# Nanobody recognition of a bacterial response regulator

The target is a response regulator from the Bacteroidota/Chlorobiota group, possibly a single domain of it: MSKAKILIVEDDNMLCTVFEMFLEELGYEHCGTVASGEDALTHLENKQPNLILMDIHLKGKIDGIETAKLILEKYNIPIIYISGDSDVNTAIRAVLKNTYGFMTKPVYKDSLELNIEFALHKHNLINN

The starting binder is a nanobody, numbered sequentially along its chain: EVQLVESGGGLVQAGGSLRLSCVASGITLGYDPLAWYRQPPGNERDWVATILNDRTGYADSVKGRFTVSRDNAKNTLYLQMNSLEPEDTATYYCWDNFHKIWGQGTLVTVSS

Backbone model:
Amino acid sequence: MSKAKILIVEDDNMLCTVFEMFLEELGYEHCGTVASGEDALTHLENKQPNLILMDIHLKGKIDGIETAKLILEKYNIPIIYISGDSDVNTAIRAVLKNTYGFMTKPVYKDSLELNIEFALHKHNLINN
Amino acid sequence: EVQLVESGGGLVQAGGSLRLSCVASGITLGYDPLAWYRQPPGNERDWVATILNDRTGYADSVKGRFTVSRDNAKNTLYLQMNSLEPEDTATYYCWDNFHKIWGQGTLVTVSS
Repeated sequence: MSKAKILIVEDDNMLCTVFEMFLEELGYEHCGTVASGEDALTHLENKQPNLILMDIHLKGKIDGIETAKLILEKYNIPIIYISGDSDVNTAIRAVLKNTYGFMTKPVYKDSLELNIEFALHKHNLINN
Repeated sequence: EVQLVESGGGLVQAGGSLRLSCVASGITLGYDPLAWYRQPPGNERDWVATILNDRTGYADSVKGRFTVSRDNAKNTLYLQMNSLEPEDTATYYCWDNFHKIWGQGTLVTVSS
């Protein structure tokens, strides 16, 4: 089986670095890291991941929720939201629409693995 | 009480070196994702370096000049800064990602 390809959408360079290190340790393929919703949309025109980690707060004109909405109009890719404490209710409402989940900061390596595997498995069941 | 305390800042001439320390009390740093940030005068706080286990990452502006490390026996995070430039002038803060705490900062001034 090929490794799952993960796109990171996050504007905090420290968190990007930590997530990239976690993905490497867990054996996932790093599909890319982008800092805005606009750049995420551009990235998807060229290279599609198996899963997206989406921070709700992003720099640029659109946040992670609006970005995910636009992505799902064109692509069938599971999205896991990453939220700060103040965004938990927003993350819950977003998950109810797409059903793949969210994680609150700080993100631990074992939690990241569990959430990715659950989302990939659920996505496979729904589409097969 | 839980705190991170930075030290080692000061005035240095361009081309010089400084070593910053960040000592934790009330928590164990362990293998938490740890970082150094800096805030230049009148600017936002910028990421400098991260250490996670044995892995390190650096902002492009400091690669090859700065080295982050930790000594778990001393519960201390370090930043070795070499070949300092005036643009490195800032207040430097340490950050523990899992505990979500900042240090108070230590001022580094690099003169021409």

All structures and binding effects described here are a model's predictions, not measurements.

Candidate 1. The first edits were N53L/N97R. Binder Asn53, in CDR2, grazed target Glu25, while Asn97, in CDR3, rested against target Met14. Predicted binding was greatly diminished, and the model could not place the binder reliably. A long, charged arginine may suit the nonpolar methionine poorly, although the loss of the polar Asn53 could also have been responsible.

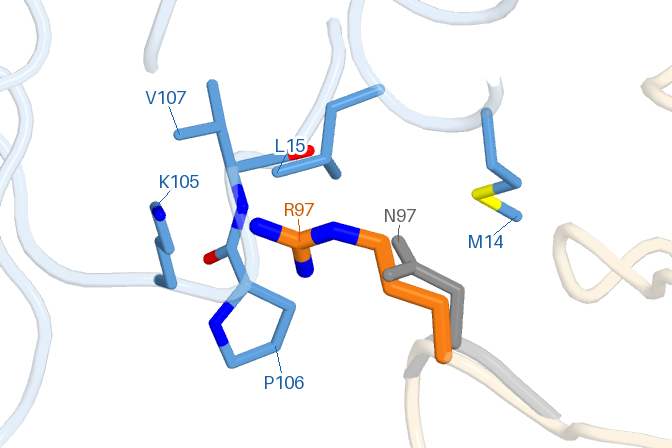
N97R overlaid on the earlier pose near target Met14 and Pro106, with the old side chain gray, the new one orange and target residues blue. In every panel, a dashed line is a polar contact in that particular model; the text goes by what most predictions agree on, which may be fewer bonds.

Candidate 2. R55I/K100N replaced two basic residues of the starting binder. Arg55 in CDR2 lay against target Met21 and formed salt bridges with Glu24 and Glu25. Lys100 in CDR3 paired with target Asp85, touched Pro106 and hydrogen-bonded to the Lys105 backbone. According to the model, the edits sharply decreased binding, leaving no dependable pose. Neither replacement could form a salt bridge, but their separate costs were unresolved.

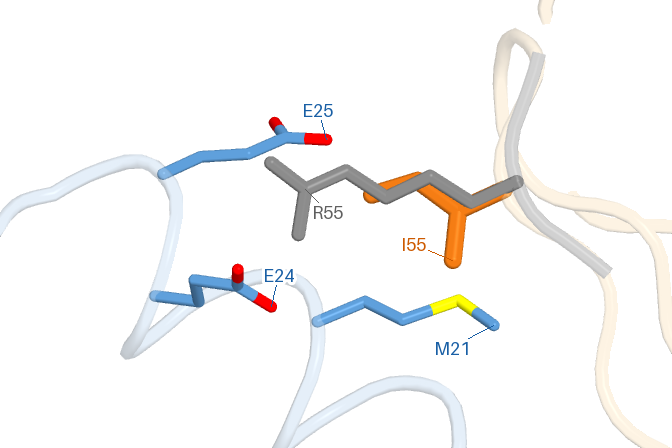
R55I overlaid on the earlier pose beside target Met21, Glu24 and Glu25.

Candidate 3. F98E/K100I altered CDR3, where Phe98 lay against target Pro106 and Tyr108 and Lys100 reached target Asp85, Lys105 and Pro106. The pair was predicted to be strongly destabilizing for binding. No convincing complex emerged. Putting a carboxylate in place of a ring that covered two other rings was a plausible cause, though the lysine's polar bonds were removed too.

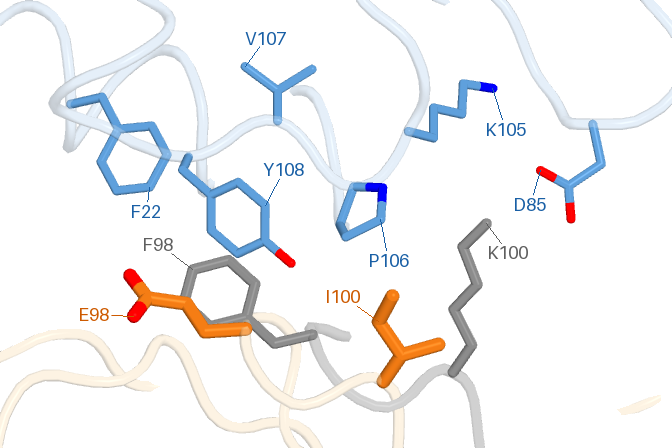
F98E/K100I with target Asp85, Lys105, Pro106 and Tyr108.

Candidate 4. G57A/N97S changed CDR2 Gly57, at the fringe of target Thr17 and Met21, and Asn97, against target Met14. With these edits, the binder fell far short of the starting design in the prediction. Its placement became uncertain. Serine may have offered Met14 too little surface, or position 57 may have needed glycine's small size or backbone freedom.

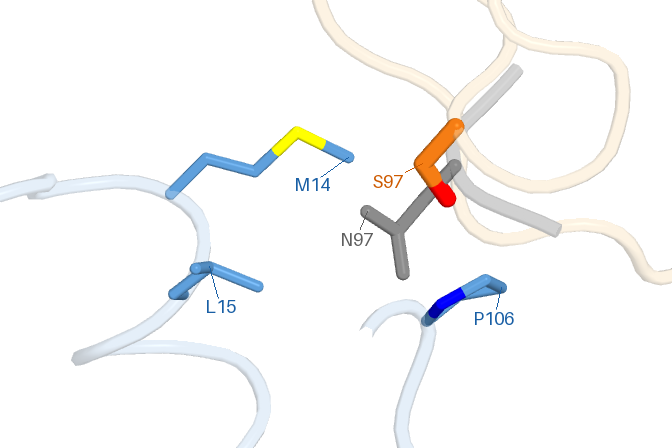
N97S near target Met14, Leu15 and Pro106.

Candidate 5. F98Y/K100E added a hydroxyl to the ring touching target Pro106 and Tyr108, and reversed the charge of the residue paired with target Asp85. Predicted binding was enhanced, and this became the best design so far. Tyr98 kept the Tyr108 contact, while Glu100 touched only Pro106. The lysine's salt bridge and hydrogen bond were therefore dispensable in this combination. Glutamate might have suited the nearby target Lys105, but the contacts did not explain the gain.

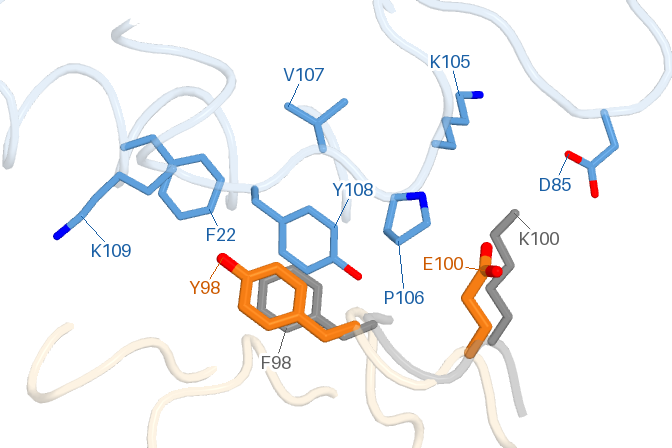
F98Y/K100E among target Asp85, Lys105, Pro106 and Tyr108.

Candidate 6. The single edit Y98L replaced the binder ring lying against target Tyr108. In the model it greatly decreased binding, and no reliable pose remained. Since leucine is also nonpolar, hydrophobicity alone seemed insufficient here. The site probably called for a broad aromatic face.

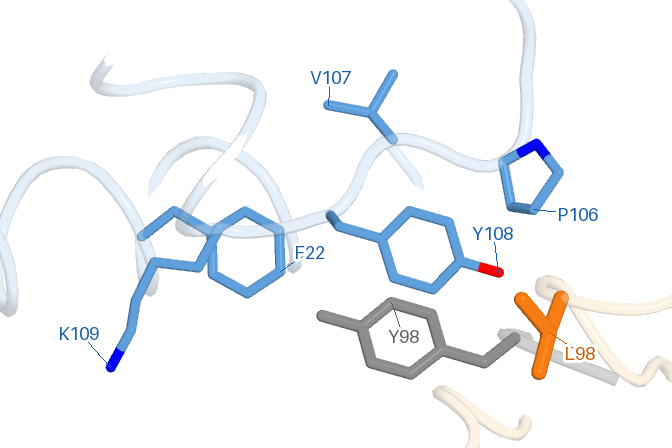
Y98L beside target Phe22, Pro106 and Tyr108.

Candidate 7. T56V/Y98T changed CDR2 Thr56, which only brushed target Met21, together with Tyr98, the partner of target Tyr108. The computed effect on binding was severely destabilizing, and the binder found no settled position. Threonine retained a hydroxyl but lacked the ring, so the result agreed with an aromatic preference at 98. Val56 may have added to the loss.

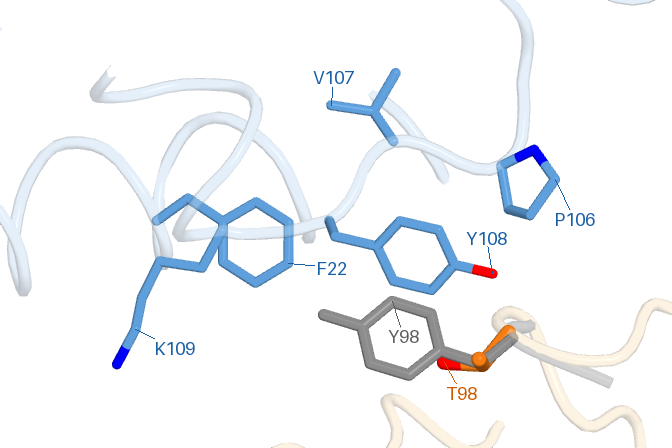
Y98T near target Phe22, Tyr108 and Lys109.

Candidate 8. T56S/N97V trimmed the threonine at the edge of target Met21 and replaced the asparagine against target Met14. This binder was predicted to outperform the best design so far, and both edits were kept. Ser56 still grazed Met21 and Val97 still met Met14. Elsewhere, binder Pro33 and Tyr98 gained contact with target Phe22, and Tyr98 hydrogen-bonded to the backbone of target Lys109. Valine probably matched methionine better than an amide did and may have reseated CDR3, although neither edit was tested alone.

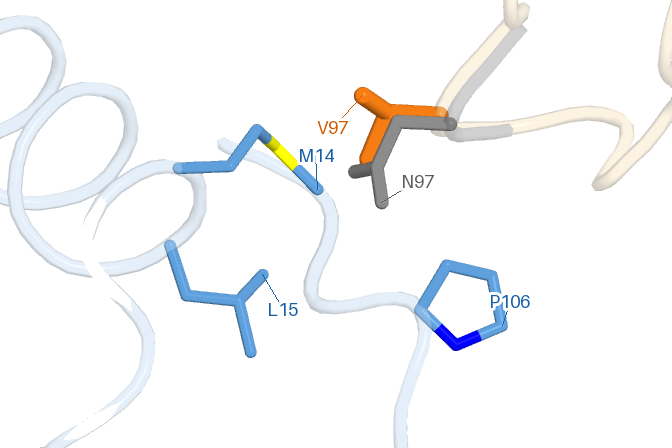
N97V with target Met14, Leu15 and Pro106.

Candidate 9. Next came L52Y, at a CDR2 leucine that lay across target Met21, Phe22 and Glu25. Modelled binding was enhanced, and the edit was carried forward. Tyr52 preserved all three contacts and added a hydrogen bond to Glu25, while binder Arg55 lost its salt bridge to that glutamate. Tyrosine apparently suited this boundary, offering a ring to the nonpolar residues and a hydroxyl to the acid.

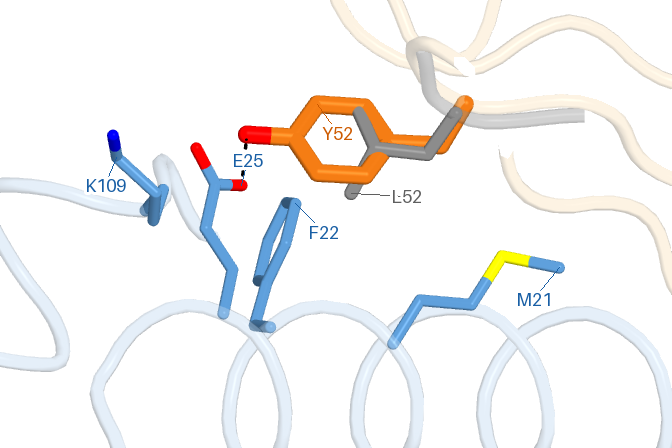
L52Y against target Met21, Phe22 and Glu25.

Candidate 10. Y52R/Y98W replaced two binder tyrosines. Tyr52 touched target Met21 and Phe22 and bonded to Glu25, whereas Tyr98 touched target Phe22 and Tyr108 and bonded to the Lys109 backbone. According to the model, binding decreased. Arg52 made a salt bridge with Glu25 but left Met21 and approached the like charge of Lys109, and binder Asn53 lost a hydrogen bond to Glu25. Trp98 kept both aromatic partners and bonded to the target Val107 backbone instead. Lost packing and repulsion may have outweighed the new ion pair, though tryptophan's share was unknown.

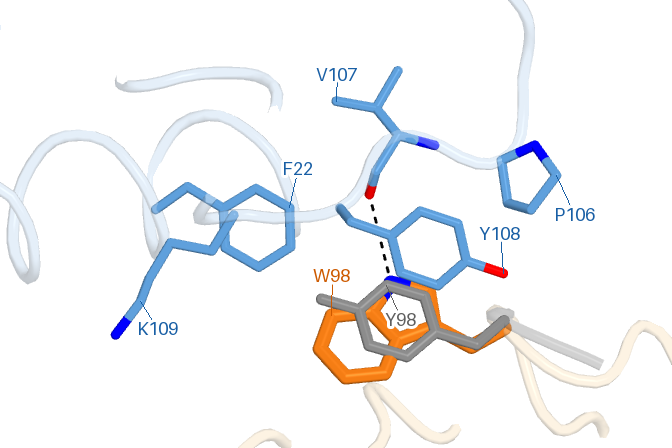
Y98W among target Phe22, Val107, Tyr108 and Lys109.

Candidate 11. A35R/S56V enlarged two residues with marginal contacts, CDR1 Ala35 near target Met14 and Ser56 near target Met21. The prediction was strongly destabilizing for binding, with no trustworthy pose. Arginine probably crowded the Met14 site and brought charge into nonpolar surroundings. However, Val56 had also appeared in candidate 7 and could not be excluded as a cause.

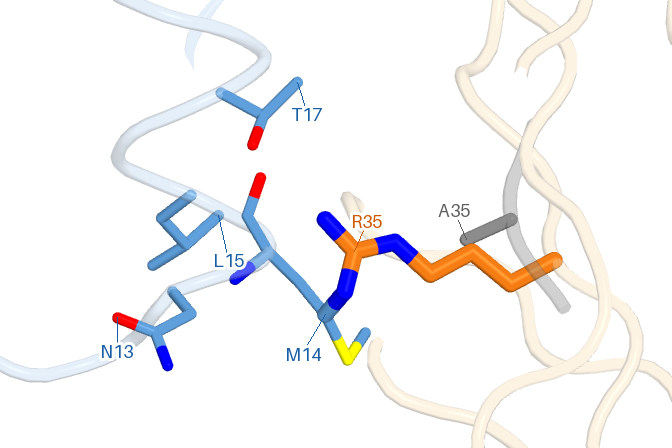
A35R near target Asn13, Met14, Leu15 and Thr17.

Candidate 12. Y98F/E100N removed the hydroxyl from Tyr98, which engaged target Phe22, Tyr108 and the Lys109 backbone, and replaced Glu100, which touched target Pro106. The resulting binder underperformed the best design so far in the model. Phe98 lay against Pro106 and Tyr108, without the Phe22 contact or the hydrogen bond, and Asn100 had no lasting partner. Binder Thr50 also lost target Thr17 and Met21. The hydroxyl may have helped seat the interface, but its effect was inseparable from that of Glu100.

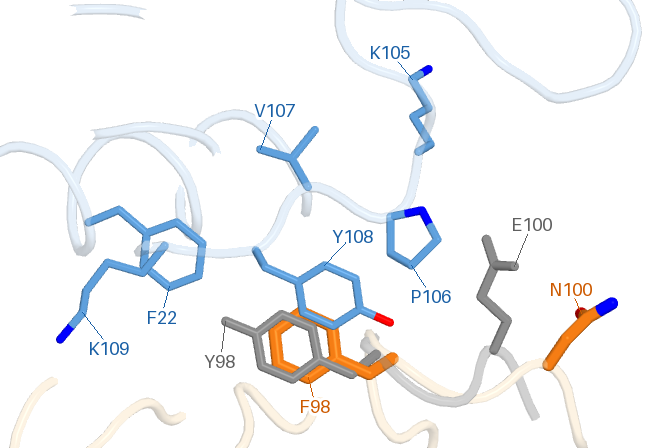
Y98F/E100N with target Phe22, Pro106, Tyr108 and Lys109.

Candidate 13. T50D was examined alone, at a CDR2 threonine resting on target Thr17 and Met21. Predicted binding was greatly diminished, and the model gave no credible arrangement. Burying a carboxylate against this largely nonpolar helix face probably cost hydration without supplying a charged partner.

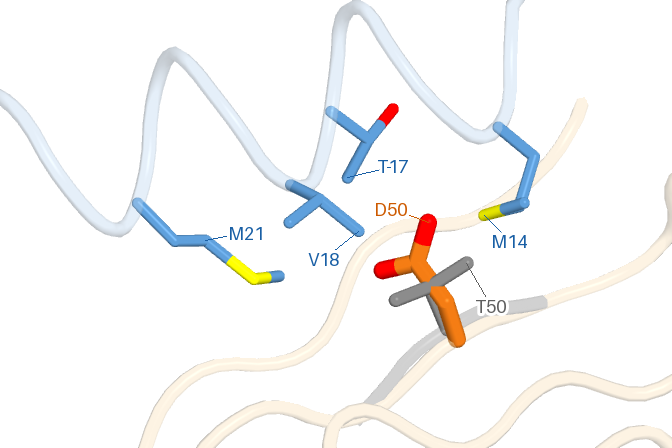
T50D overlaid on the earlier pose by target Met14, Thr17, Val18 and Met21.

Candidate 14. R55Y/G57L changed Arg55, which lay along target Met21 and Glu25 and paired with Glu24, and Gly57, which skirted target Thr17 and Met21. The model indicated a large decrease in binding and could not position the binder with confidence. Tyrosine gave up the salt bridge, and leucine may have been too bulky. Both positions had been edited in earlier poorly rated candidates, but never singly.

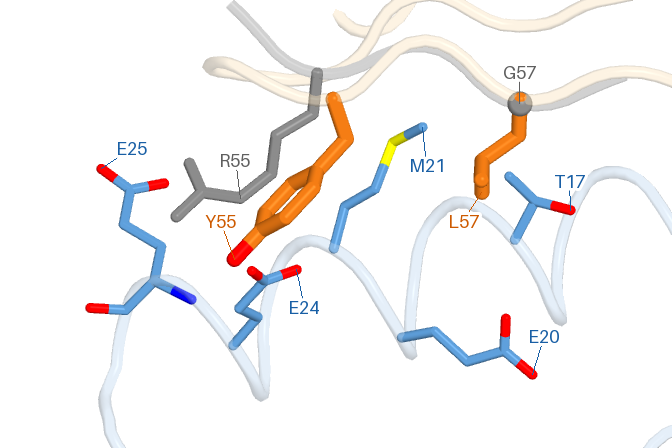
R55Y/G57L overlaid on the earlier pose near target Thr17, Met21, Glu24 and Glu25.

Candidate 15. T50L/Y98G enlarged the residue on target Thr17 and Met21 and removed the side chain engaging target Phe22, Tyr108 and Lys109. The pair was computed to be strongly destabilizing for binding, although a pose persisted. Leu50 additionally reached target Met14 and Val18, but Gly98 made only a backbone hydrogen bond to Tyr108. Binder Asn53 lost its bond to target Glu25, and binder Arg55 its packing against Glu24. The missing ring was the likelier cause, given candidate 6, though leucine may also have displaced CDR2.

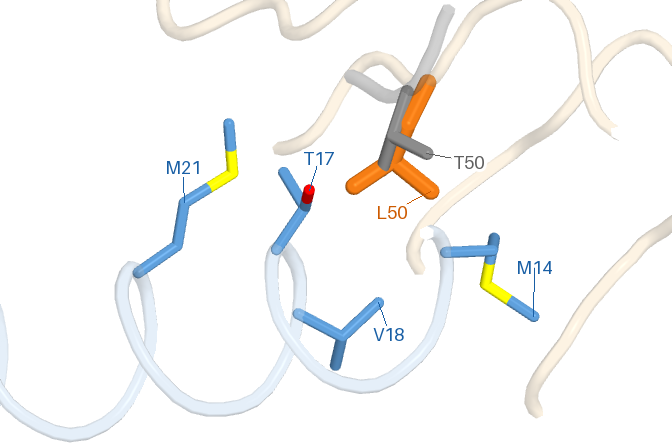
T50L against target Met14, Thr17, Val18 and Met21.

Candidate 16. S56T/V97I slightly enlarged Ser56, at the margin of target Met21, and Val97, against target Met14. In the prediction, this binder roughly matched the best design so far, which was retained. Both contacts persisted. Binder Tyr98 gained a backbone hydrogen bond to target Tyr108, while Thr50 lost target Thr17. The tolerance of threonine at 56 suggested that candidate 8 had owed more to its branched, nonpolar residue at 97.

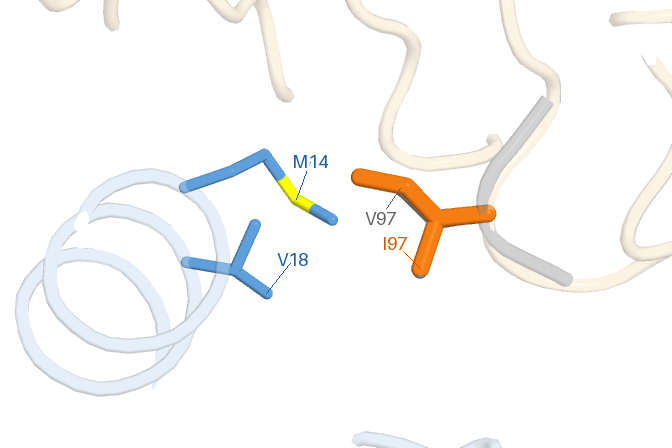
V97I beside target Met14 and Val18.

The best design overall was candidate 9, carrying L52Y/T56S/N97V/F98Y/K100E. It had a confidently modelled interface and far better predicted binding than the starting nanobody: EVQLVESGGGLVQAGGSLRLSCVASGITLGYDPLAWYRQPPGNERDWVATIYNDRSGYADSVKGRFTVSRDNAKNTLYLQMNSLEPEDTATYYCWDVYHEIWGQGTLVTVSS

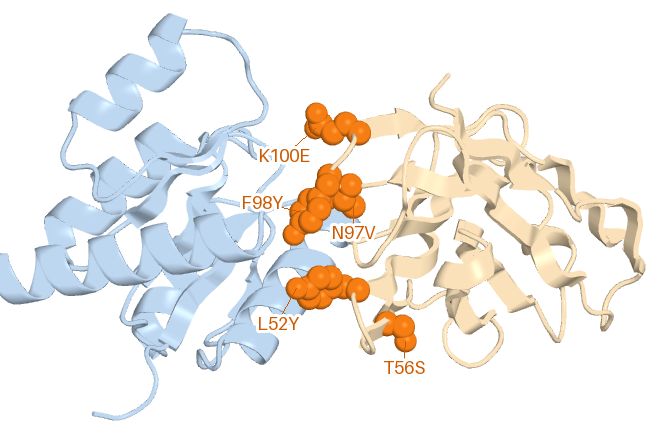
The final complex, with the target pale blue, the binder pale orange and side chains that differ from the start shown as orange spheres.

The predictions favored a binder that covered the target's nonpolar helix face and met its edges with polar groups. Target Met14 was held by framework Tyr37 and Trp47 and by position 97, where valine or isoleucine served. Binder Pro33 covered target Val18 and Phe22, and the uncharged Thr50 lay on target Thr17 and Met21. At the acidic edge, binder Tyr52 combined packing on Met21 and Phe22 with a hydrogen bond to Glu25, supported by Asn53, while Arg55 paired with target Glu24. Position 98 favored an aromatic ring against target Phe22 and Tyr108, with tyrosine, which also bonded to the Lys109 backbone, in the best designs. Glu100 touched target Pro106, and no salt bridge to Asp85 was needed.

The clearest things to avoid, each shown by a single edit, were aspartate at binder position 50 and leucine at 98. On the weaker evidence of paired edits, the predictions also disfavored other nonaromatic residues at 98, arginine at 35, 52 or 97, valine at 56, and replacement of Asn53, Arg55 or Gly57.